# Fitting a minibinder to a bacterial plasmid stabilization protein

How does a binder cover a greasy patch without stranding the charges around it? Our target, a bacterial plasmid stabilization protein, poses this problem at a site where leucines and isoleucines lie among lysines, arginines and glutamates. All structures and binding effects here are computed, and none is measured.

The target: MPKLIPSKKFLEDIEKVRSNVVLRKNIAKTLNQLETNPLHPGLHLERIVNDPTAWSVRIDRRYRLSFDPCKLLPAGNPDWSDTIFLLRVLDHDDLYKNPR

The starting minibinder, 93 residues long: DRERNRAATVSFERARFYLAFAADGDSFYFLLLDLDTGDFLKLEKVPVPDGPAKARELADLVRRSAGGRDRALRDEAARRFLAAFEDVLRRMQ

Co-folded model of the target and the binder:
């Protein structure tokens, strides 16, 4: 199971949405799914093309969560059982402009 | 930074908590999130010198927030939380 280490900006993004009850529940669900299996199809794991290393998953229709893998397998793909560094929680458009 | 930032998931019977720390100079950001409800039990910036007192306060909060009637499991959740929090504080010094 990957350890989910936060960045400061991740926590600041969370603070900005603290009053949104539905989003908070969806964030918690997303973190649970990431910790269990980052490759779960419902997460819609994808590379962020404008960032050298970051990936994103879907929180809901509007919001995305970005993160860095901390370790690569020998073939160059991420080791999703190792630490994940959480970067941002932003709406879709903002995330792809500012993925870290 | 990644080396100083820490997190733990504290799990017992009916509750799971995500505990997260991000360094910020001589302070840290701290999140305690109930993974089952999405409630932010705490989200605040804490000066490192205040960490030990804050750790004890938050361990109590985790114990109460665990929801189960099994005192031993609540005490274990609080103990694991306190250990994780104190480990972070040592790394920040």
């Amino acid at each position: 199971m990957p350890k989910l280490i936060p960045s400061k900006k991740f926590l600041e993004d969370i603070e900005k949405v603290r009053s949104n009850v539905v989003l908070r529940k969806n964030i918690a669900k997303t973190l649970n799914q990431l910790e269990t299996n980052p490759l779960h199809p419902g997460l819609h794991l994808e590379r962020i093309v404008n960032d050298p290393t970051a990936w994103s998953v879907r929180i809901d229709r509007r919001y995305r969560l970005s993160f860095d893998p901390c370790k690569l397998l020998p073939a160059g793909n991420p080791d999703w059982s190792d630490t994940i560094f959480l970067l941002r929680v932003l709406d879709h458009d903002d995330l792809y402009k500012n993925p870290r | 930074d990644r080396e100083r930032n820490r997190a733990a998931t504290v799990s017992f019977e009916r509750a799971r908590f995500y505990l997260a720390f991000a360094a910020d100079g001589d302070s840290f950001y701290f999140l305690l999130l109930d993974l089952d409800t999405g409630d932010f039990l705490k989200l605040e910036k804490v000066p490192v010198p205040d960490g030990p007192a804050k750790a004890r306060e938050l361990a109590d909060l985790v114990r109460r927030s665990a929801g189960g009637r099994d005192r031993a499991l609540r005490d274990e959740a609080a103990r694991r939380f306190l250990a994780a929090f104190e480990d972070v504080l040592r790394r920040m010094q």

Each step mutates the template, meaning the best design so far. Mutations carry forward only when they improve on it.

## Step 1: N5L

Binder Asn5, in a loop, hydrogen-bonds to the backbone of target Pro6. What happens with leucine, which is similar in size but nonpolar?

Prediction: Predicted binding is weaker. Leu5 finds no lasting contact, the binder shifts, and its Arg4 replaces Arg2 opposite target Asp68. The hydrogen bond probably helps position this loop.

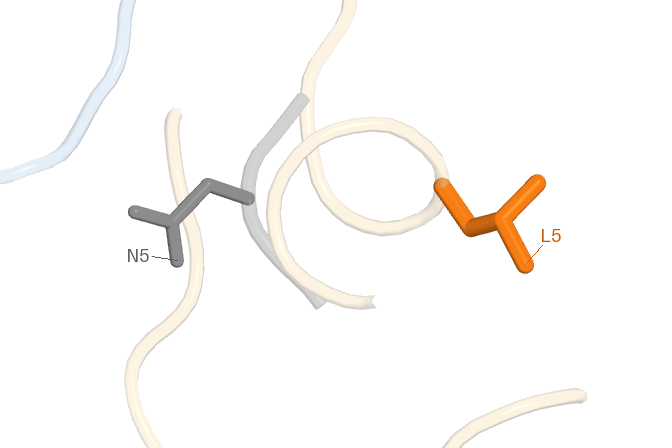
N5L, with the old side chain gray and the new one orange; target residues, blue in these views, are too distant to appear here. The close-ups each come from a single predicted structure, whose polar contacts are dashed; the text follows the consensus of the predictions, so the two can differ.

## Step 2: D24M

Binder Asp24, in a loop, lies against target Lys8 and forms a salt bridge with it. How does methionine compare?

Prediction: The predicted effect is strongly negative. Met24 still touches Lys8, which suggests that the negative charge matters more than contact alone.

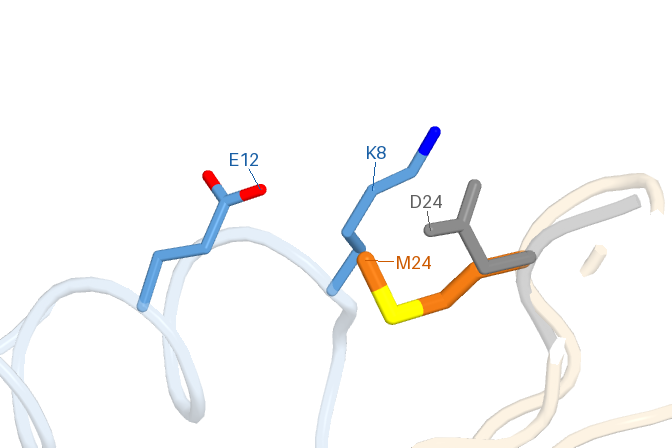
D24M beside target Lys8 and Glu12.

## Step 3: A20I

Ala20, on the binder's second strand, rests against target Pro6. What does a larger isoleucine do?

Prediction: This is a far poorer predicted binder, with no reliable placement on the target. Isoleucine may be too bulky for the space.

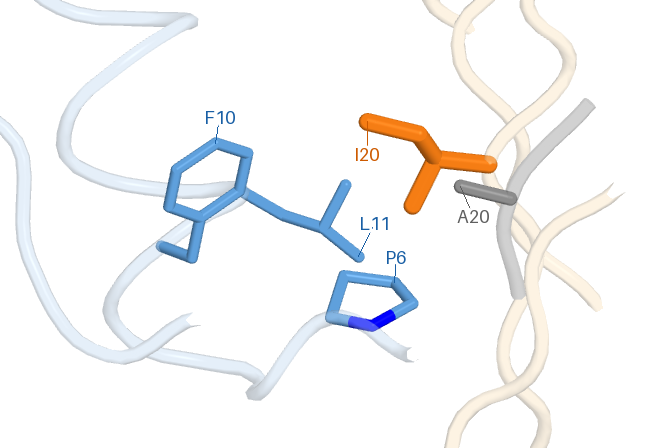
A20I with target Pro6, Phe10 and Leu11.

## Step 4: F21Y

Next along the binder strand, Phe21 only grazes target Pro6. Does adding a hydroxyl, to make tyrosine, matter?

Prediction: Predicted binding is much weaker. Tyr21 brushes target Pro6 and Leu11, which does not explain the loss. The hydroxyl may disturb the binder's own packing.

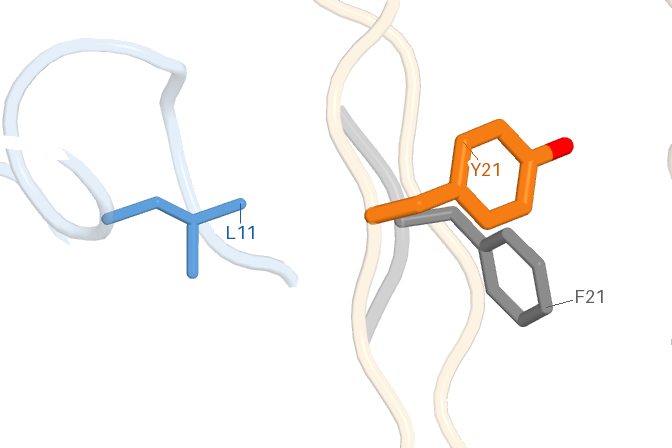
F21Y near target Leu11.

## Step 5: Y18M and D39N

Binder Tyr18, on the second strand, hydrogen-bonds to the backbone of target Leu4 and contacts target Leu4 and Leu31. Binder loop residue Asp39 forms a salt bridge with target Arg24. What if they become methionine and asparagine?

Prediction: The pair has a large negative predicted effect and leaves the bound arrangement uncertain. Either the lost phenol ring or the lost charge could be responsible.

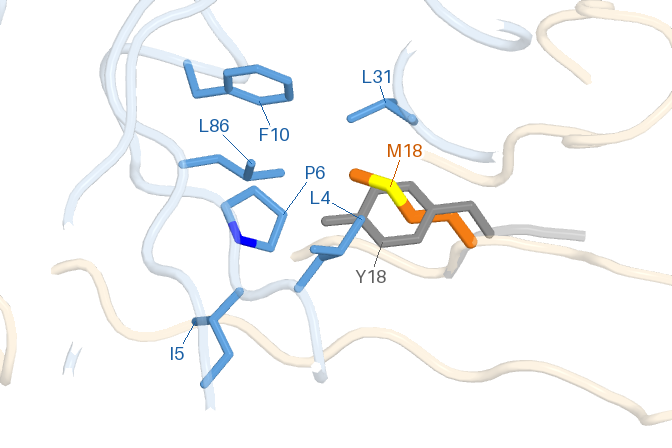
Y18M among target residues including Leu4, Pro6 and Leu31.

## Step 6: L35A

Binder Leu35 reaches from a loop to target Ala28. What follows from trimming it to alanine?

Prediction: Expected binding is far weaker, and no dependable complex emerges. Alanine is probably too short to cover this part of the helix.

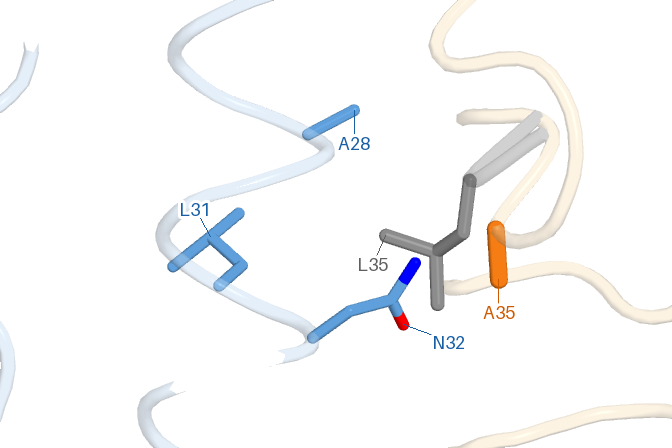
L35A facing target Ala28, Leu31 and Asn32.

## Step 7: F21P

Return to binder Phe21, which skims target Pro6. How does proline fare here?

Prediction: Proline makes a much poorer predicted binder, whose position is unresolved. With a constrained backbone and no amide hydrogen, it likely disrupts the strand.

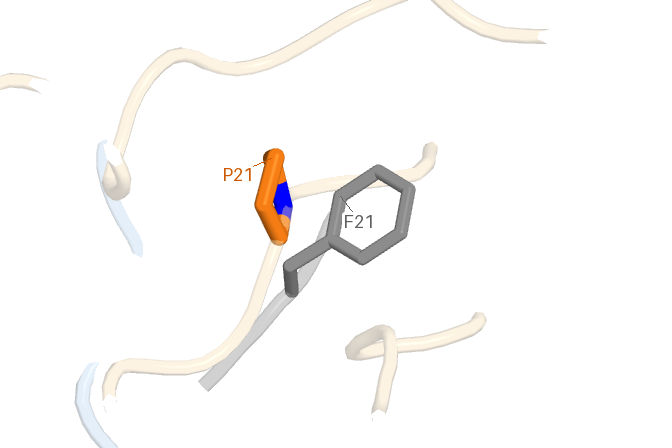
F21P overlaid on the template's pose, with no target residue close enough to draw.

## Step 8: F40I

Binder Phe40, in a loop, lies against target Ile14, Arg18 and Arg24. What if isoleucine replaces the ring?

Prediction: Predicted binding is stronger, and F40I joins the template. Ile40 contacts Arg18 and Arg24. A smaller aliphatic group may fit their carbon chains more comfortably.

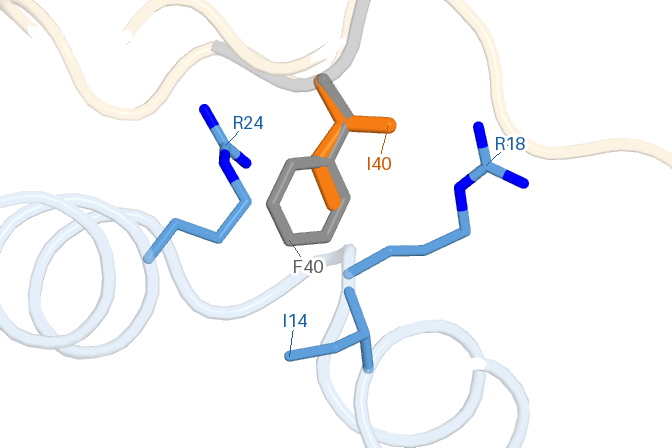
F40I with target Ile14, Arg18 and Arg24.

## Step 9: L35T

Binder Leu35 now touches target Ala28 and Leu31, while its backbone hydrogen-bonds to target Asn32. What does threonine do?

Prediction: The predicted effect is sharply negative. Thr35 scarcely reaches Ala28 and Asn32. As with alanine, the likely problem is too little nonpolar reach.

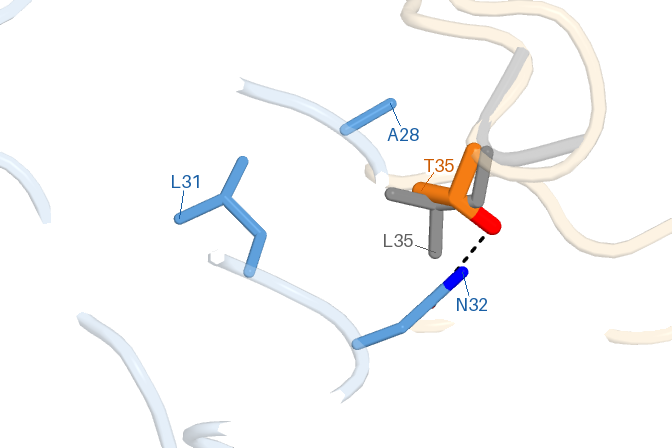
L35T opposite target Ala28, Leu31 and Asn32.

## Step 10: Y18F

Binder Tyr18 contacts target Leu4 and Leu31 and hydrogen-bonds to the Leu4 backbone. How does phenylalanine, the same ring without the hydroxyl, compare?

Prediction: Computed binding is weaker. Phe18 still meets both leucines but loses the hydrogen bond, suggesting that the hydroxyl adds something beyond the ring's packing.

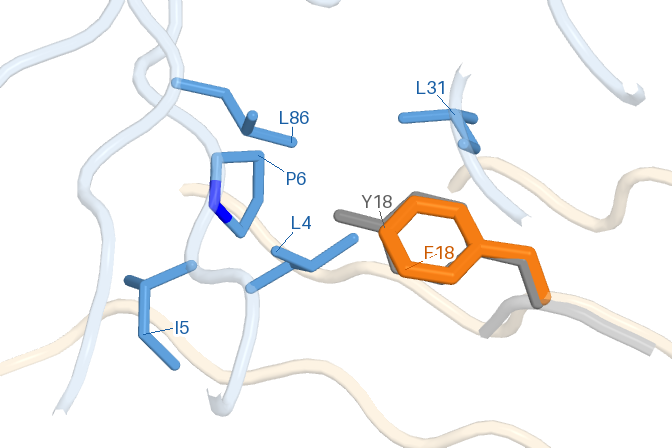
Y18F near target Leu4, Ile5, Pro6, Leu31 and Leu86.

## Step 11: D24I and G38W

In the binder's loops, Asp24 pairs with target Lys8, and the Gly38 backbone hydrogen-bonds to target Arg24. What if they become isoleucine and tryptophan?

Prediction: The result is a far poorer predicted binder that cannot be placed reliably. Charge loss, as in step 2, may contribute, and so may crowding by tryptophan.

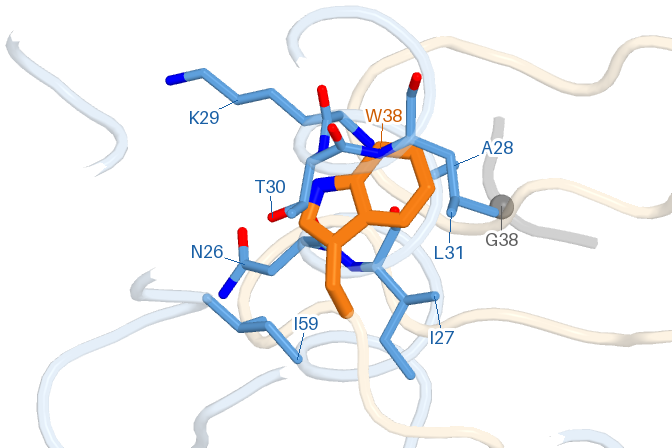
G38W overlaid on the template's pose, near target residues including Ile27, Ala28 and Leu31.

## Step 12: L33S

Leu33, on the binder's third strand, lightly touches target Leu31. What do you expect from serine?

Prediction: Predicted binding is much weaker, with no trustworthy pose. So faint a contact hardly explains this, but leucine may support neighboring binder side chains.

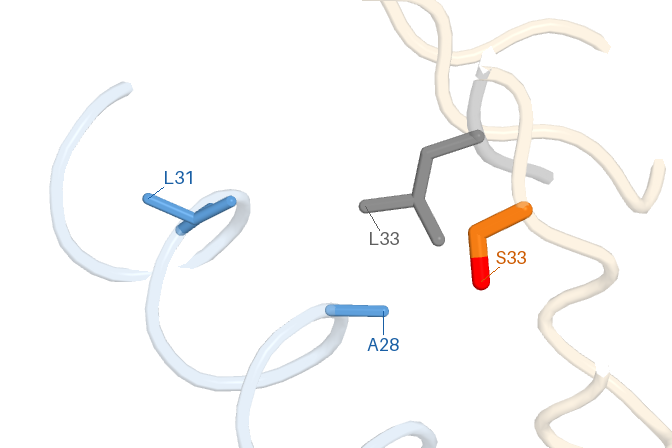
L33S beside target Ala28 and Leu31.

## Step 13: N5Y and L31V

Binder Asn5 bonds to the target's Pro6 backbone, and binder Leu31, on the third strand, meets target Leu11. How do tyrosine and valine, respectively, perform?

Prediction: Together their predicted effect is strongly negative. Tyr5 lies against target Ile5, Ser7 and Phe85, and Val31 still meets Leu11. The new packing may not repay the lost hydrogen bond, though the shorter valine could also cost.

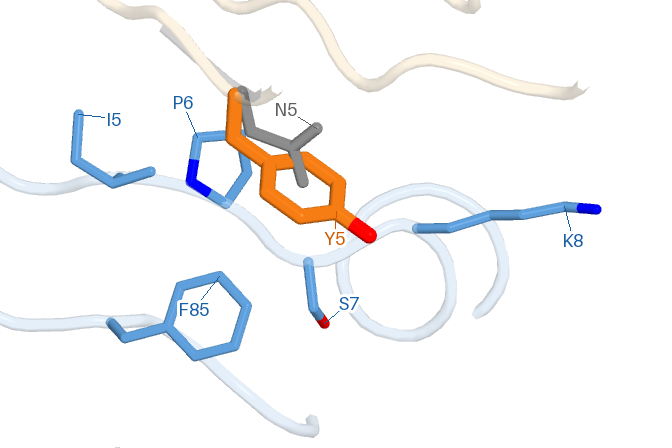
N5Y with target Ile5, Pro6, Ser7, Lys8 and Phe85.

## Step 14: R2P and L35A

Binder loop residue Arg2 pairs with target Asp68 and touches target Phe85, near the like charge of target Arg100. Binder Leu35 covers target Ala28 and Leu31. What happens with proline at 2 and alanine at 35?

Prediction: Modelled binding is far weaker. The binder shifts, Pro2 holds no stable contact, and Ala35 just grazes Ala28. L35A alone is harmful in step 6, so proline's share is unclear.

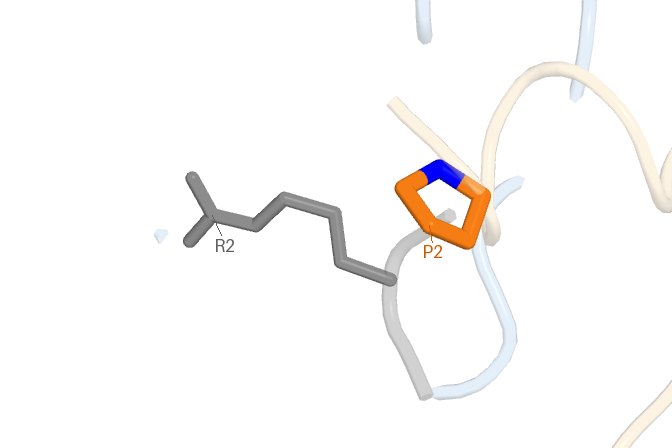
R2P with the old binder overlaid on the new pose and no target residue in range.

## Step 15: A20V

Binder Ala20 sits against target Pro6. What about valine, one carbon smaller than isoleucine?

Prediction: Valine gives a poorer predicted binder. It reaches target Leu11 as well as Pro6, but binder Ala22 loses target Lys8. Given isoleucine's larger penalty, bulk here probably wedges the surfaces apart.

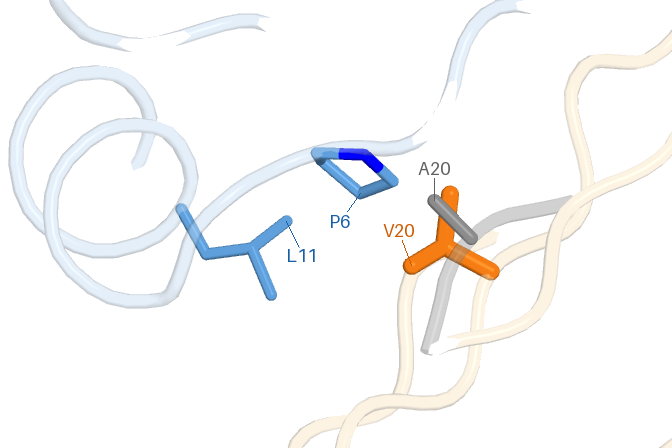
A20V against target Pro6 and Leu11.

## Step 16: N5W and Y18I

Binder Asn5 and Tyr18 hydrogen-bond to the target backbone at Pro6 and Leu4. What if tryptophan and isoleucine take their respective places?

Prediction: The predicted effect is large and negative, and the complex is ill defined. Losing the original backbone bonds is a plausible cause, though the mutations cannot be judged separately.

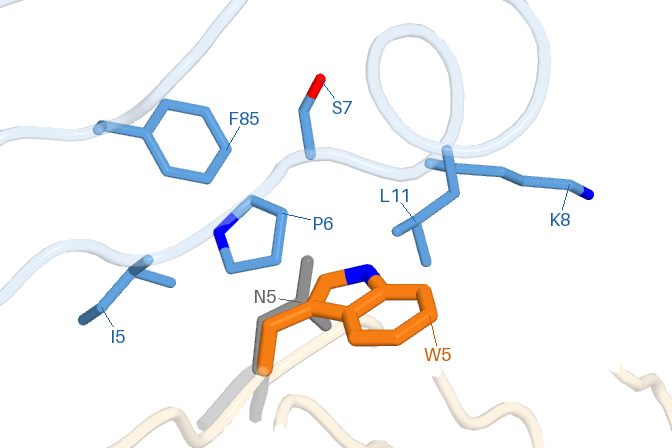
N5W among target residues including Ile5, Pro6 and Phe85.

## Step 17: F12T and F21I

Binder Phe12, in a loop, has no persistent target contact, and binder Phe21 only brushes target Pro6. What comes of threonine at 12 and isoleucine at 21?

Prediction: This is a better predicted binder, and both mutations enter the template. Neither gains a target contact, so the interface offers no explanation. Either might improve the binder's own structure.

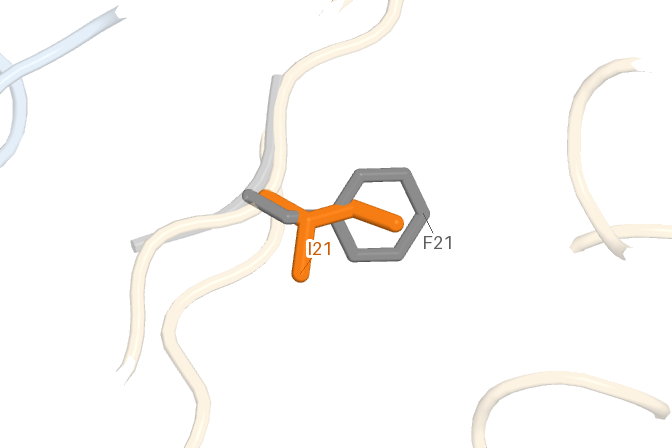
F21I, with no target residue near enough to show.

## Step 18: L33R

Binder Leu33 now skims target Ala28 and Leu31. What does a long, positively charged arginine do?

Prediction: Predicted binding is much weaker. Arg33 touches target Leu31, hydrogen-bonds to target Asn32 and pairs with target Glu35, yet the binder shifts and its Thr9 loses its bond to Glu35. As serine also fares badly, this position probably needs a nonpolar residue.

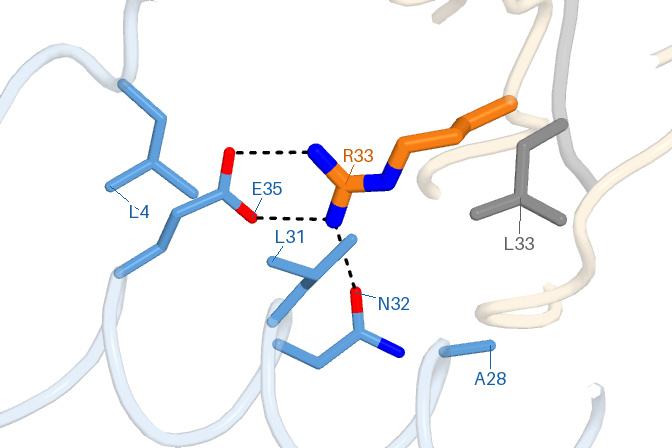
L33R with target Leu4, Ala28, Leu31, Asn32 and Glu35.

## Step 19: L43Y

Leu43, on the binder's fourth strand, contacts target Ile14 and Glu15, and its backbone hydrogen-bonds to target Arg18. How does tyrosine compare?

Prediction: The predicted effect is positive, and L43Y is kept. Tyr43 lies against target Leu11 and Glu15. Binder Ala20 gains target Leu11 and binder Leu31 gains target Ile14, while binder Tyr29 loses target Leu11 and Glu12. The ring may encourage a better overall fit along this helix.

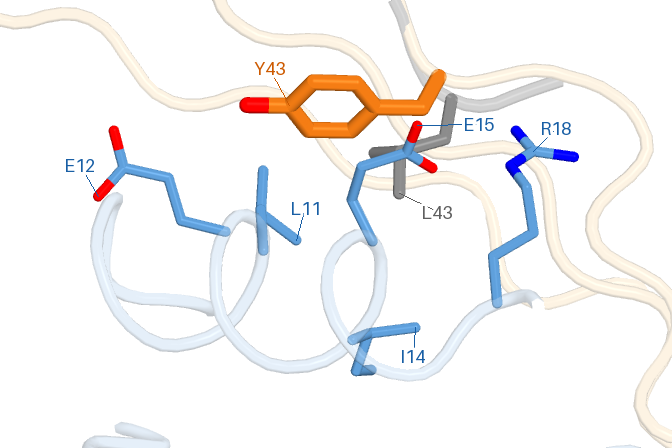
L43Y beside target Leu11, Glu12, Ile14, Glu15 and Arg18.

## What does this target want from a binder?

The best design carries F12T, F21I, F40I and L43Y. It is a far better predicted binder than the start, with a confidently modelled interface.

Its sequence: DRERNRAATVSTERARFYLAIAADGDSFYFLLLDLDTGDILKYEKVPVPDGPAKARELADLVRRSAGGRDRALRDEAARRFLAAFEDVLRRMQ

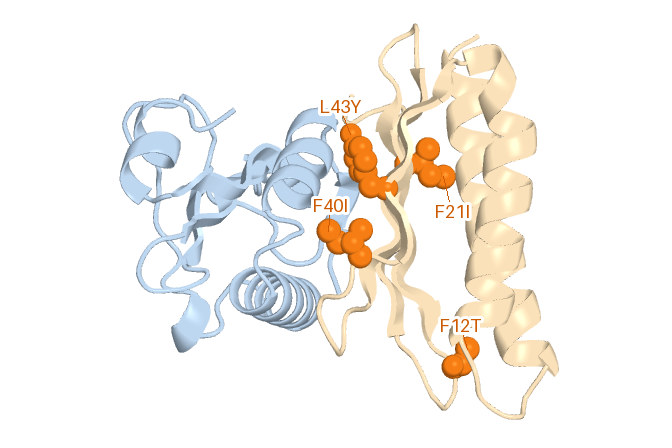
The whole final complex, with the target pale blue, the binder pale orange and the mutated side chains as orange spheres.

The predictions favor hydrogen bonds to the target's strand backbone, supplied by binder Asn5 and Tyr18. They also favor an acid at binder position 24, opposite target Lys8. Binder Arg2, Arg16 and Asp39 pair with target Asp68, Glu35 and Arg24, respectively, although no step isolates their contributions.

For packing, the preferred size depends on the binder position: a small alanine at 20, leucines at 33 and 35, isoleucine over phenylalanine at 40, and tyrosine over leucine at 43. Binder Thr12 and Ile21 are supported only as a pair.

The predictions disfavor bulk at binder position 20, short side chains at 35, polar or charged ones at 33, and tyrosine or proline at 21. They also caution against trading an established hydrogen bond or salt bridge for nonpolar contact.